# Fitting a nanobody to a basic site on F420H(2)-dependent biliverdin reductase

This site on F420H(2)-dependent biliverdin reductase posed a mixed chemical problem. Arginines and a lysine lay beside valines, tyrosines and exposed loop backbone. A binder had to cover the nonpolar surface while compensating the charged and polar groups for the water it displaced.

Target sequence: MDAGEQHDADDEFVRFWQERRVCFLSTRRADGTPHLVPVGVTYDHATRNARVITSRDTAKARNVRRAAGAVVAVGQVDGRRWSTLEGVATVRDDAGAVRDAETRYAARYRQPRANPERVVIEIDVRRFLGTVRPSERRPGA

Starting nanobody sequence: QLQLVESGGGLVQAGGSMRLSCAASRNVALYSMGWHRQAPGKQRELVAKIYSEDIYYADSVKGRFTISRDNTKNTVYLQMNSLKVEDTAVYYCAASELEDLFDYWGQGTQVTVSS

Co-folded model of the target and the binder:
């Protein structure tokens, strides 16, 4: 893959995660069964961080909080285009992290309602799956 | 298009009970469904929300209001007990594929609680 094709693939991947679309979040329940629910996702490829906003006592937040290093995935599909981000999540509740996540969410979706219980599930993205994915070469190579 | 129609509002004396219904025009089993209210001169506030197994109530209504859904009838309910004058508002049914966005709204139903 030459440099022009790598740039196009990265641009397509970033654009796909900027388009307004309902995504899904997979977490694990306490009994080990899967939990899969619609969510909004924002993704920053420069830092490889994905974010899901929710309320502190939702099942998805409890599932991530239950174990250090919770393994999660977020995904979206549009016809033949699909992309999944896999990684390790934590729940953040500090005002700065929540405000930053809300600002990013508003840019992709819409300003969310005020919610004093809001927390953010931050995902350190480790793997990419799908028909839409970034180039596998490291930047500058 | 998702359409939502509220019913069940009206006039009730303080201490009384009332049940609101919200009929959806299609299956909403995977939607976040909620009831909001707006009293005169106040901002619209979330009263109750149900999404999958997660249920939320505003502190002002906990223990008095119960949200429920019947997915076979595409209907969401708000049972309001021990009503107070402060509960007087227009109540709106709302739905969204995402938490806290509420992209679809009913036209609202008036609830008036008299002392």
């Amino acid at each position: 893959m030459d440099a022009g094709e790598q740039h196009d693939a990265d641009d397509e991947f970033v654009r796909f995660w900027q388009e307004r679309r309902v995504c899904f979040l997979s977490t694990r329940r306490a009994d080990g069964t899967p939990h899969l629910v619609p969510v909004g996702v924002t993704y920053d490829h420069a830092t490889r961080n994905a974010r899901v906003i929710t309320s502190r006592d939702t099942a998805k937040a409890r599932n991530v909080r239950r174990a250090a290093g919770a393994v999660v995935a977020v995904g979206q599909v549009d016809g033949r285009r699909w992309s999944t981000l896999e990684g390790v999540a934590t729940v953040r509740d500090d005002a700065g992290a929540v405000r930053d996540a809300e600002t990013r969410y508003a840019a992709r979706y819409r300003q969310p309602r005020a919610n004093p219980e809001r927390v953010v599930i931050e995902i350190d993205v480790r793997r990419f799956l799908g028909t839409v994915r970034p180039s596998e070469r490291r930047p500058g190579a | 298009q998702l359409q939502l129609v509220e019913s069940g509002g009206g006039l009730v004396q303080a201490g009384g009970s009332m049940r609101l219904s919200c009929a959806a025009s299609r299956n909403v089993a995977l939607y976040s469904m909620g009831w909001h209210r707006q009293a005169p001169g106040k901002q619209r506030e979330l009263v109750a929300k149900i999404y999958s197994e997660d249920i939320y109530y505003a502190d002002s209504v906990k223990g008095r209001f119960t949200i429920s859904r019947d997915n076979t009838k595409n209907t969401v309910y708000l049972q309001m007990n021990s009503l107070k004058v402060e509960d007087t508002a227009v109540y709106y049914c709302a739905a969204s594929e995402l938490e806290d966005l509420f992209d679809y709204w009913g036209q609202g139903t008036q609830v008036t609680v008299s002392s």

All structures here were modeled, so every effect on binding is a prediction rather than a measurement. Numbering runs sequentially along each chain and follows no antibody scheme.

At the start, the nanobody's CDR2 loop lay against target His35, Pro38, Thr58 and Ala59. Its CDR3 loop, rich in acidic residues and leucines, met both the basic side chains and the nonpolar surface.

## Step 1: D54Q

Binder Asp54 in CDR2 rested against target Thr58 and Ala59 and hydrogen-bonded to the Ala59 backbone. With glutamine there, computed binding went down. The variant had no reliable pose, but the longer, neutral side chain may have been poorly placed for that backbone bond.

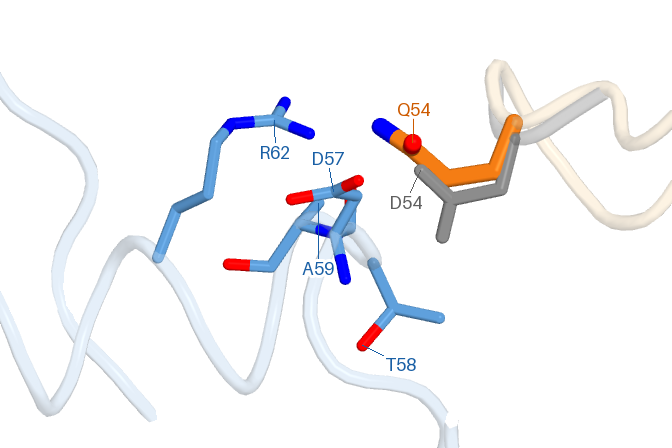
Close-up of D54Q laid onto the earlier pose, with the old side chain gray, the new one orange and target Asp57, Thr58, Ala59 and Arg62 blue. Here and below, any dashes link polar atoms that lie close in one sampled model; the text follows the consensus of the predictions, so the two can differ.

## Step 2: E99I

Isoleucine replaced binder Glu99 in CDR3, which hydrogen-bonded to target Thr54 and formed a salt bridge with Lys60. The replacement was expected to reduce affinity greatly. No dependable complex emerged, plausibly because a hydrocarbon side chain could satisfy neither polar partner.

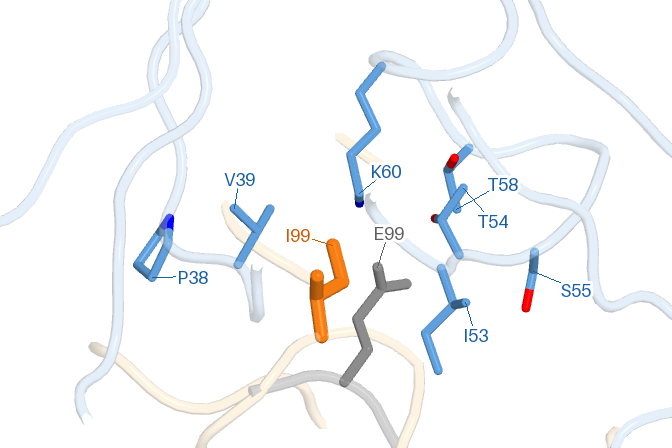
E99I beside target Thr54, Ser55 and Lys60.

## Step 3: D54R

Binder Asp54, the partner of the target's Ala59 backbone, was changed to arginine. Computed binding fell sharply, and the nanobody's placement became uncertain. A long, positive side chain was probably unwelcome near target Lys60 and Arg62.

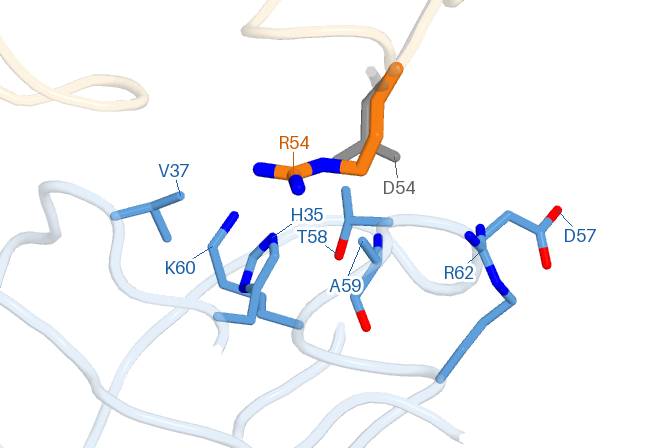
D54R overlaid on the earlier pose, near target Thr58, Ala59, Lys60 and Arg62.

## Step 4: Y51L

Binder Tyr51 in CDR2 hydrogen-bonded to the backbone of target Pro38. Leucine in its place was expected to reduce affinity by a large margin. Its contacts could not be assigned, though a wholly nonpolar side chain may have been a poor neighbor for exposed backbone.

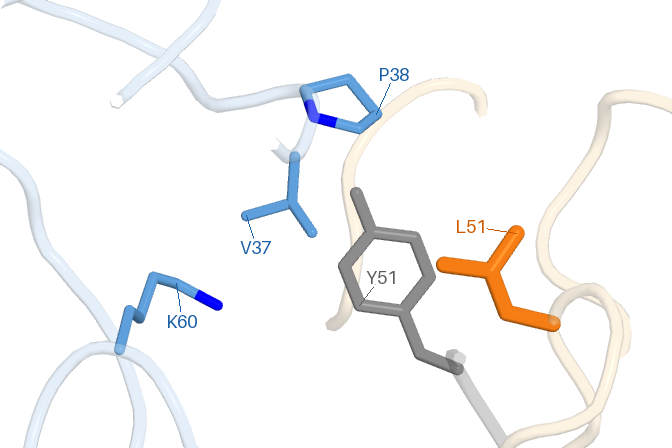
Y51L near target Val37, Pro38 and Lys60.

## Step 5: L98F

Phenylalanine replaced binder Leu98 in CDR3, which covered target Val22, Val39, Gly40 and Tyr109. Computed binding stayed about level, and leucine was retained.

The ring touched the same patch, but binder Glu53 lost its hydrogen bond to target His35, and binder Asp100 lost its backbone bond to target Arg113. Those losses may have offset any benefit of a larger nonpolar surface.

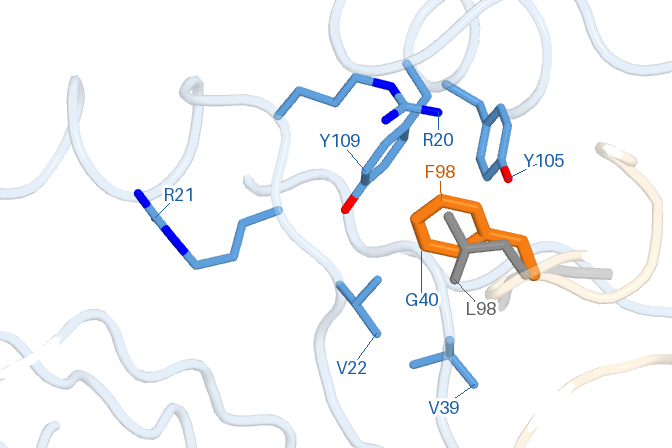
L98F with target Val22, Val39, Gly40 and Tyr109.

## Step 6: Y56H

Binder Tyr56 in CDR2, which leaned on target Glu117, became histidine. Predicted affinity was essentially unchanged, so tyrosine stayed. Histidine made no persistent contact with the target, suggesting that the original contact had contributed little.

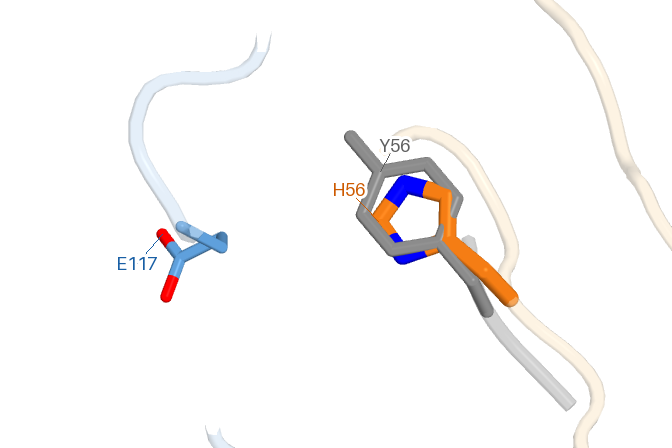
Y56H and target Glu117.

## Step 7: L98I

Binder Leu98, seated on target Val22, Val39, Gly40 and Tyr109, was exchanged for its isomer isoleucine. Computed binding went down, with no trustworthy pose to inspect. Isoleucine branches closer to the backbone than leucine or phenylalanine, so shape probably mattered as well as nonpolar character.

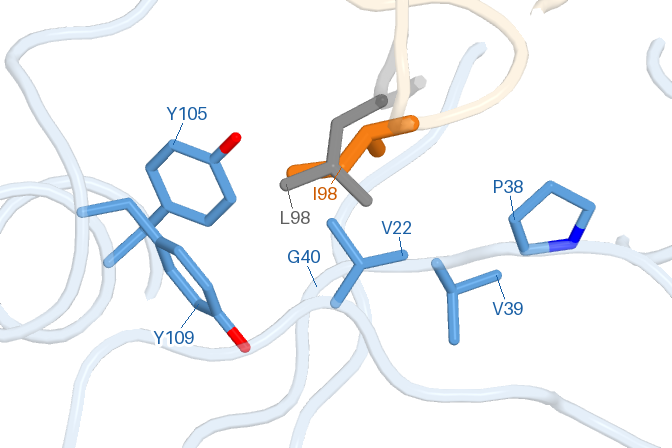
L98I near target Val22, Val39, Gly40 and Tyr109.

## Step 8: D54G

Glycine removed the side chain of binder Asp54, which had met target Thr58 and Ala59. A large drop in computed binding followed, and the pose was unresolved. Since glycine adds no bulk, the likely costs were the missing hydrogen bond and a more flexible loop.

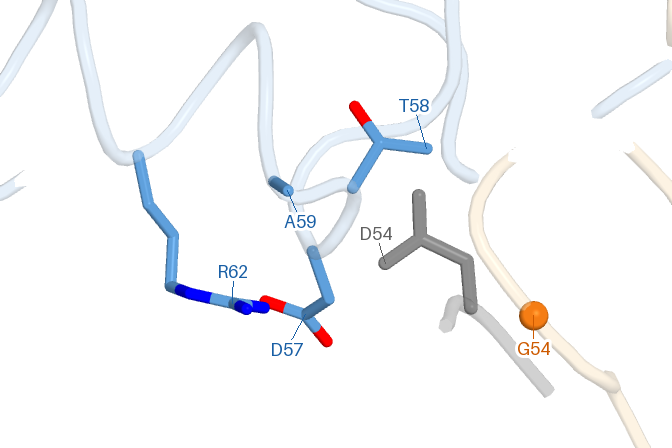
D54G beside target Asp57, Thr58, Ala59 and Arg62.

## Step 9: D54L

Leucine, branched like aspartate but nonpolar, replaced binder Asp54 at its contact with target Thr58 and Ala59. This was expected to reduce affinity severely, and no clear binding arrangement was found.

Of the replacements at this position, polar, neutral glutamine did the least harm. The pattern suggested a need for a short hydrogen-bond acceptor, ideally a negative one.

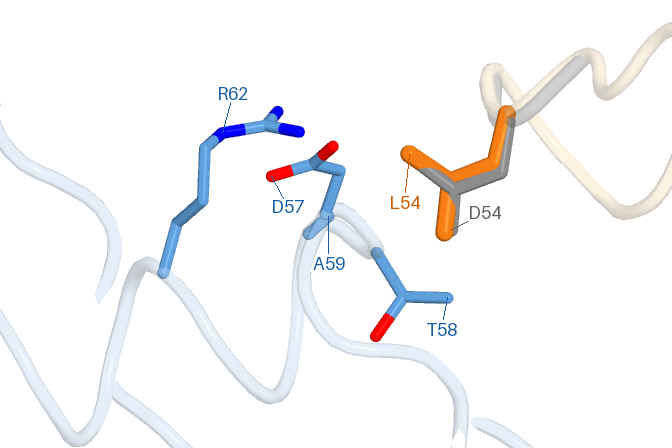
D54L laid onto the earlier pose, near target Thr58, Ala59 and Arg62.

## Step 10: Y51Q

Glutamine replaced binder Tyr51, the hydrogen-bond partner of the target's Pro38 backbone. Computed binding went up, and this variant became the best design so far.

Gln51 only grazed Pro38, so the contacts did not explain the gain. The hydrogen bond was apparently dispensable. Given the result with leucine, a smaller side chain may have suited this spot provided it stayed polar.

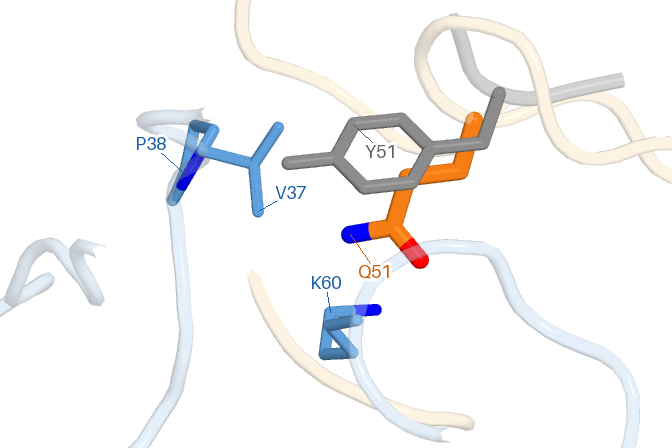
Y51Q near target Val37, Pro38 and Lys60.

## Step 11: F102L

In the design carrying Y51Q, binder Phe102 in CDR3 lay against target Arg113. Changing it to leucine was expected to enhance affinity, and the replacement was carried forward.

Leu102 still touched Arg113, and its backbone now hydrogen-bonded to target Arg110. The smaller side chain may have let the main chain settle closer, which is one way a nonpolar replacement can create a polar contact.

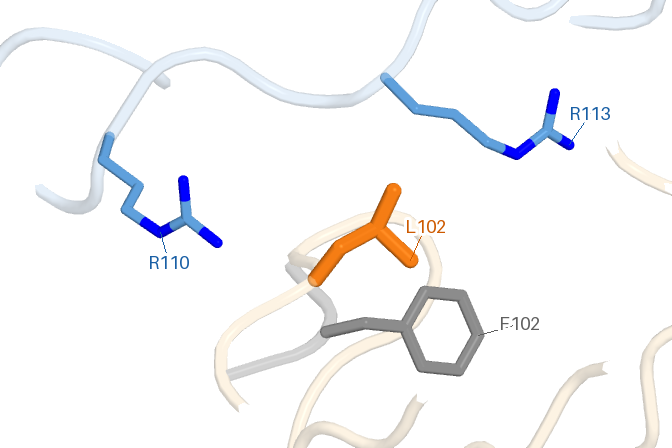
F102L with target Arg110 and Arg113.

## Step 12: L98M

With Y51Q and F102L in place, methionine replaced binder Leu98 on the patch formed by target Val22, Val39, Gly40 and Tyr109. Computed binding dropped steeply, and the variant could not be placed reliably. Leucine and phenylalanine both branch at the gamma carbon, and a flexible, unbranched chain perhaps could not reproduce their fit.

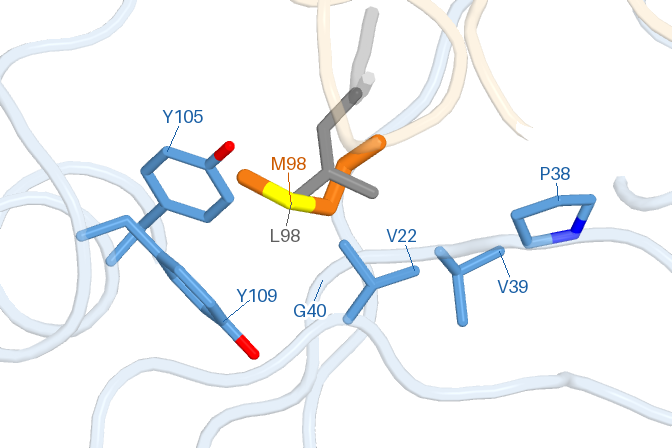
L98M beside target Val22, Val39, Gly40 and Tyr109.

## Step 13: L101F

Binder Leu101 in CDR3 nestled against target Tyr105, Tyr109 and Arg110. Phenylalanine here was expected to reduce affinity. It touched the same residues, so the contacts offered no clear explanation. The rigid, flat ring may have fitted the space less well.

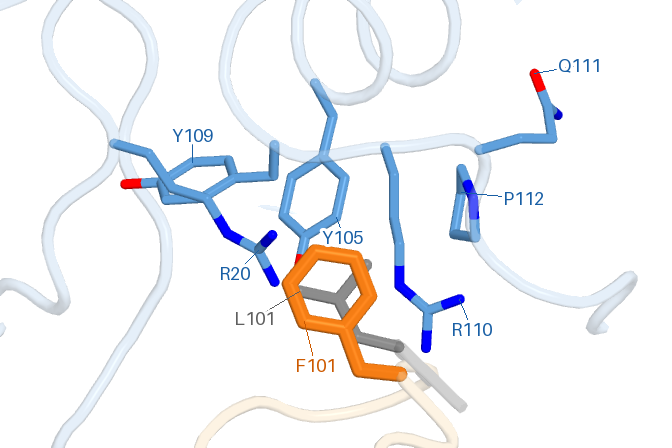
L101F among target Tyr105, Tyr109 and Arg110.

## Step 14: D100H

Histidine replaced binder Asp100 in CDR3. The aspartate formed salt bridges with target Arg113 and Arg118, hydrogen-bonded to Asn115, and paired backbone to backbone with Arg113. Computed binding went down.

His100 kept the backbone pairing and hydrogen-bonded to target Arg118 and the backbone of Ile53 and Thr54, but the salt bridges and the Asn115 bond disappeared. Binder Asp54 gained contact with target Ala59, while binder Leu46 and Leu102 lost touch with Arg113, and Leu102 lost its bond to Arg110. The new contacts apparently could not repay these losses, particularly that of the charge.

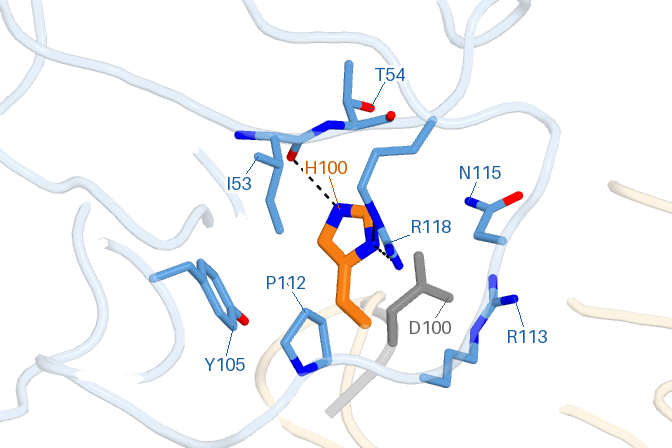
D100H with target Ile53, Thr54, Arg113, Asn115 and Arg118.

## Step 15: D103Y

Binder Asp103 in CDR3, salt-bridged to target Arg20 and Arg110, became tyrosine. Predicted affinity fell far below that of the best design so far. No convincing pose remained, probably because a bulky, neutral ring could not balance the neighboring positive charges.

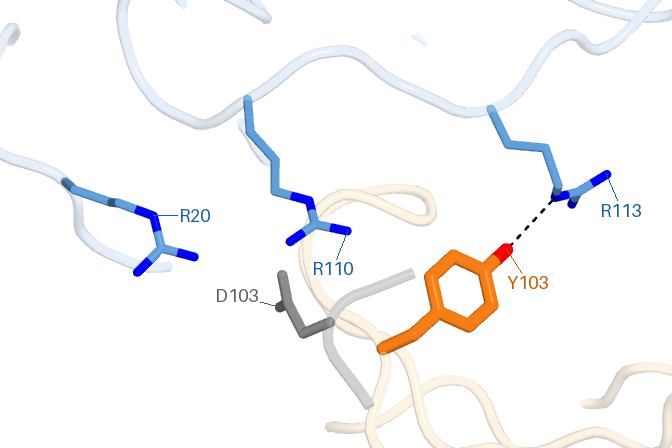
D103Y near target Arg20, Arg110 and Arg113.

## Step 16: E99D

In the best design so far, binder Glu99 hydrogen-bonded to target Thr54 and the Ser55 backbone and paired with Lys60. Aspartate kept the charge on a chain one methylene shorter. This was expected to reduce affinity greatly.

The resulting contacts were uncertain. Taken with the isoleucine result, the loss suggested that this position needed both a carboxylate and the length to deliver it.

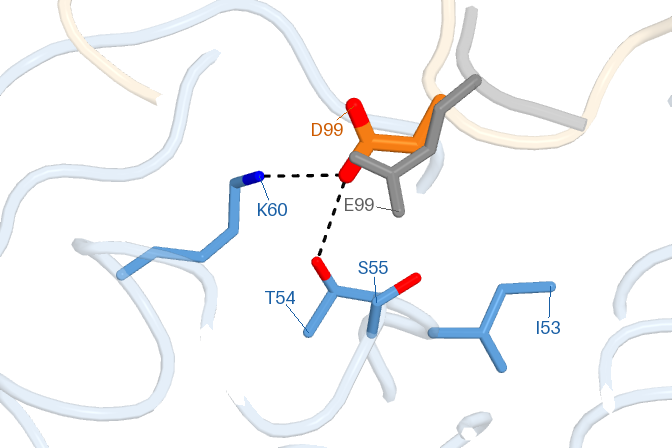
E99D beside target Ile53, Thr54, Ser55 and Lys60.

## Step 17: D100E

Glutamate added a methylene to binder Asp100, which engaged target Arg113, Asn115 and Arg118. Computed binding rose, and D100E joined Y51Q and F102L in the best design so far.

Glu100 preserved the salt bridges and hydrogen bonds while also resting against target Ile53 and Thr54. Target Arg113 gained a hydrogen bond with the backbone of binder Glu99 and contact with binder Lys49, although it lost contact with binder Leu46. The extra length probably filled more space without giving up the charge pairing that histidine had lost.

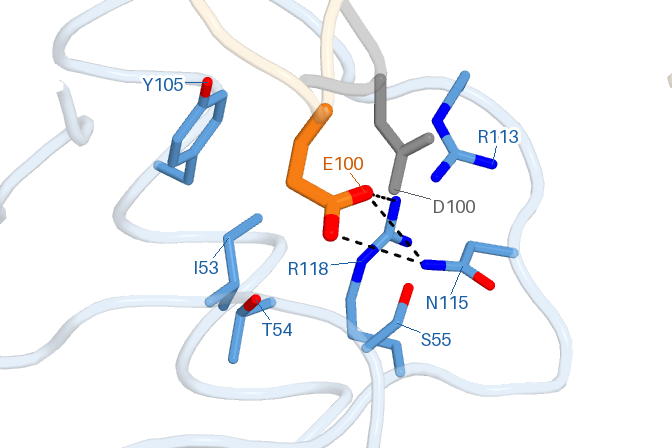
D100E with target Ile53, Thr54, Arg113, Asn115 and Arg118.

## Step 18: E100W

Tryptophan replaced binder Glu100, which touched target Ile53 and Thr54 and bonded to Arg113, Asn115 and Arg118. Computed binding went down sharply, so glutamate stayed. The variant lacked a dependable pose, but the large, uncharged ring probably crowded the site and left the arginines unpaired.

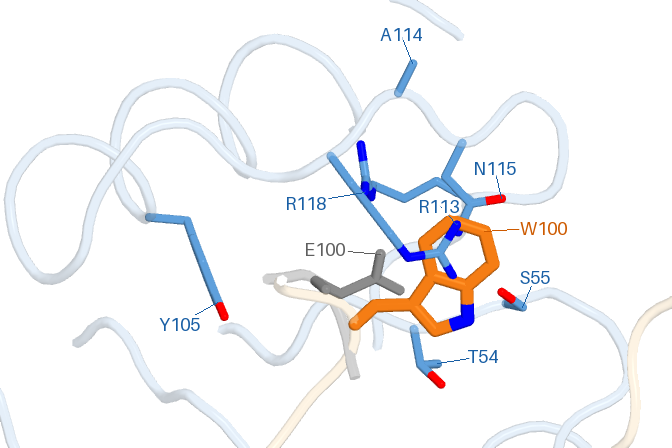
E100W overlaid on the earlier pose, near target Thr54, Arg113, Asn115 and Arg118.

## The best design overall

The best design carried Y51Q, F102L and D100E. Its predicted binding was far better than that of the starting nanobody, and its interface was modeled with confidence.

Final sequence: QLQLVESGGGLVQAGGSMRLSCAASRNVALYSMGWHRQAPGKQRELVAKIQSEDIYYADSVKGRFTISRDNTKNTVYLQMNSLKVEDTAVYYCAASELEELLDYWGQGTQVTVSS

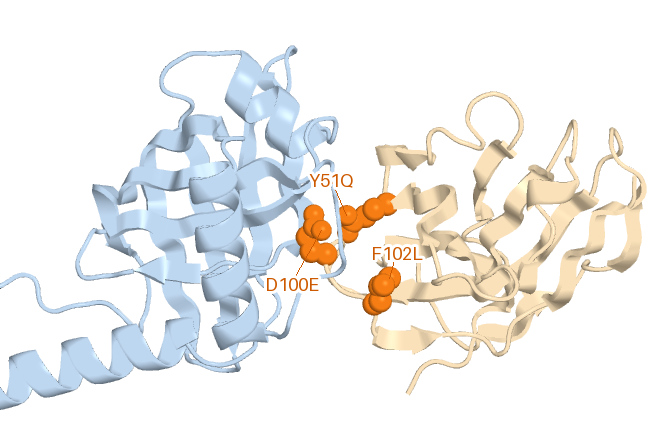
The whole final complex, with the target pale blue, the binder pale orange and the side chains that differ from the start as orange spheres.

## What this target wants from a binder

The predictions favored an acidic CDR3 with side chains of matched length. Binder Glu99 reached target Thr54 and Lys60, Glu100 paired with target Arg113 and Arg118, and Asp103 bridged target Arg20 and Arg110. Glutamate outperformed aspartate at both 99 and 100, and every neutral replacement tried at these acidic positions lowered computed binding.

For the nonpolar contacts, the predictions favored leucine: binder Leu98 on the target patch around Val22 and Val39, Leu101 against target Tyr105 and Arg110, and Leu102 against target Arg113. Phenylalanine matched leucine only at 98, where isoleucine and methionine both fared worse.

In CDR2, they favored short, acidic Asp54 at the target's Ala59 backbone and polar glutamine at 51, while position 56 seemed to matter little on the evidence of one replacement. The changes to avoid, by these predictions, were replacing Asp54, putting leucine at 51, shortening Glu99, and trading an interface carboxylate for nonpolar or aromatic bulk.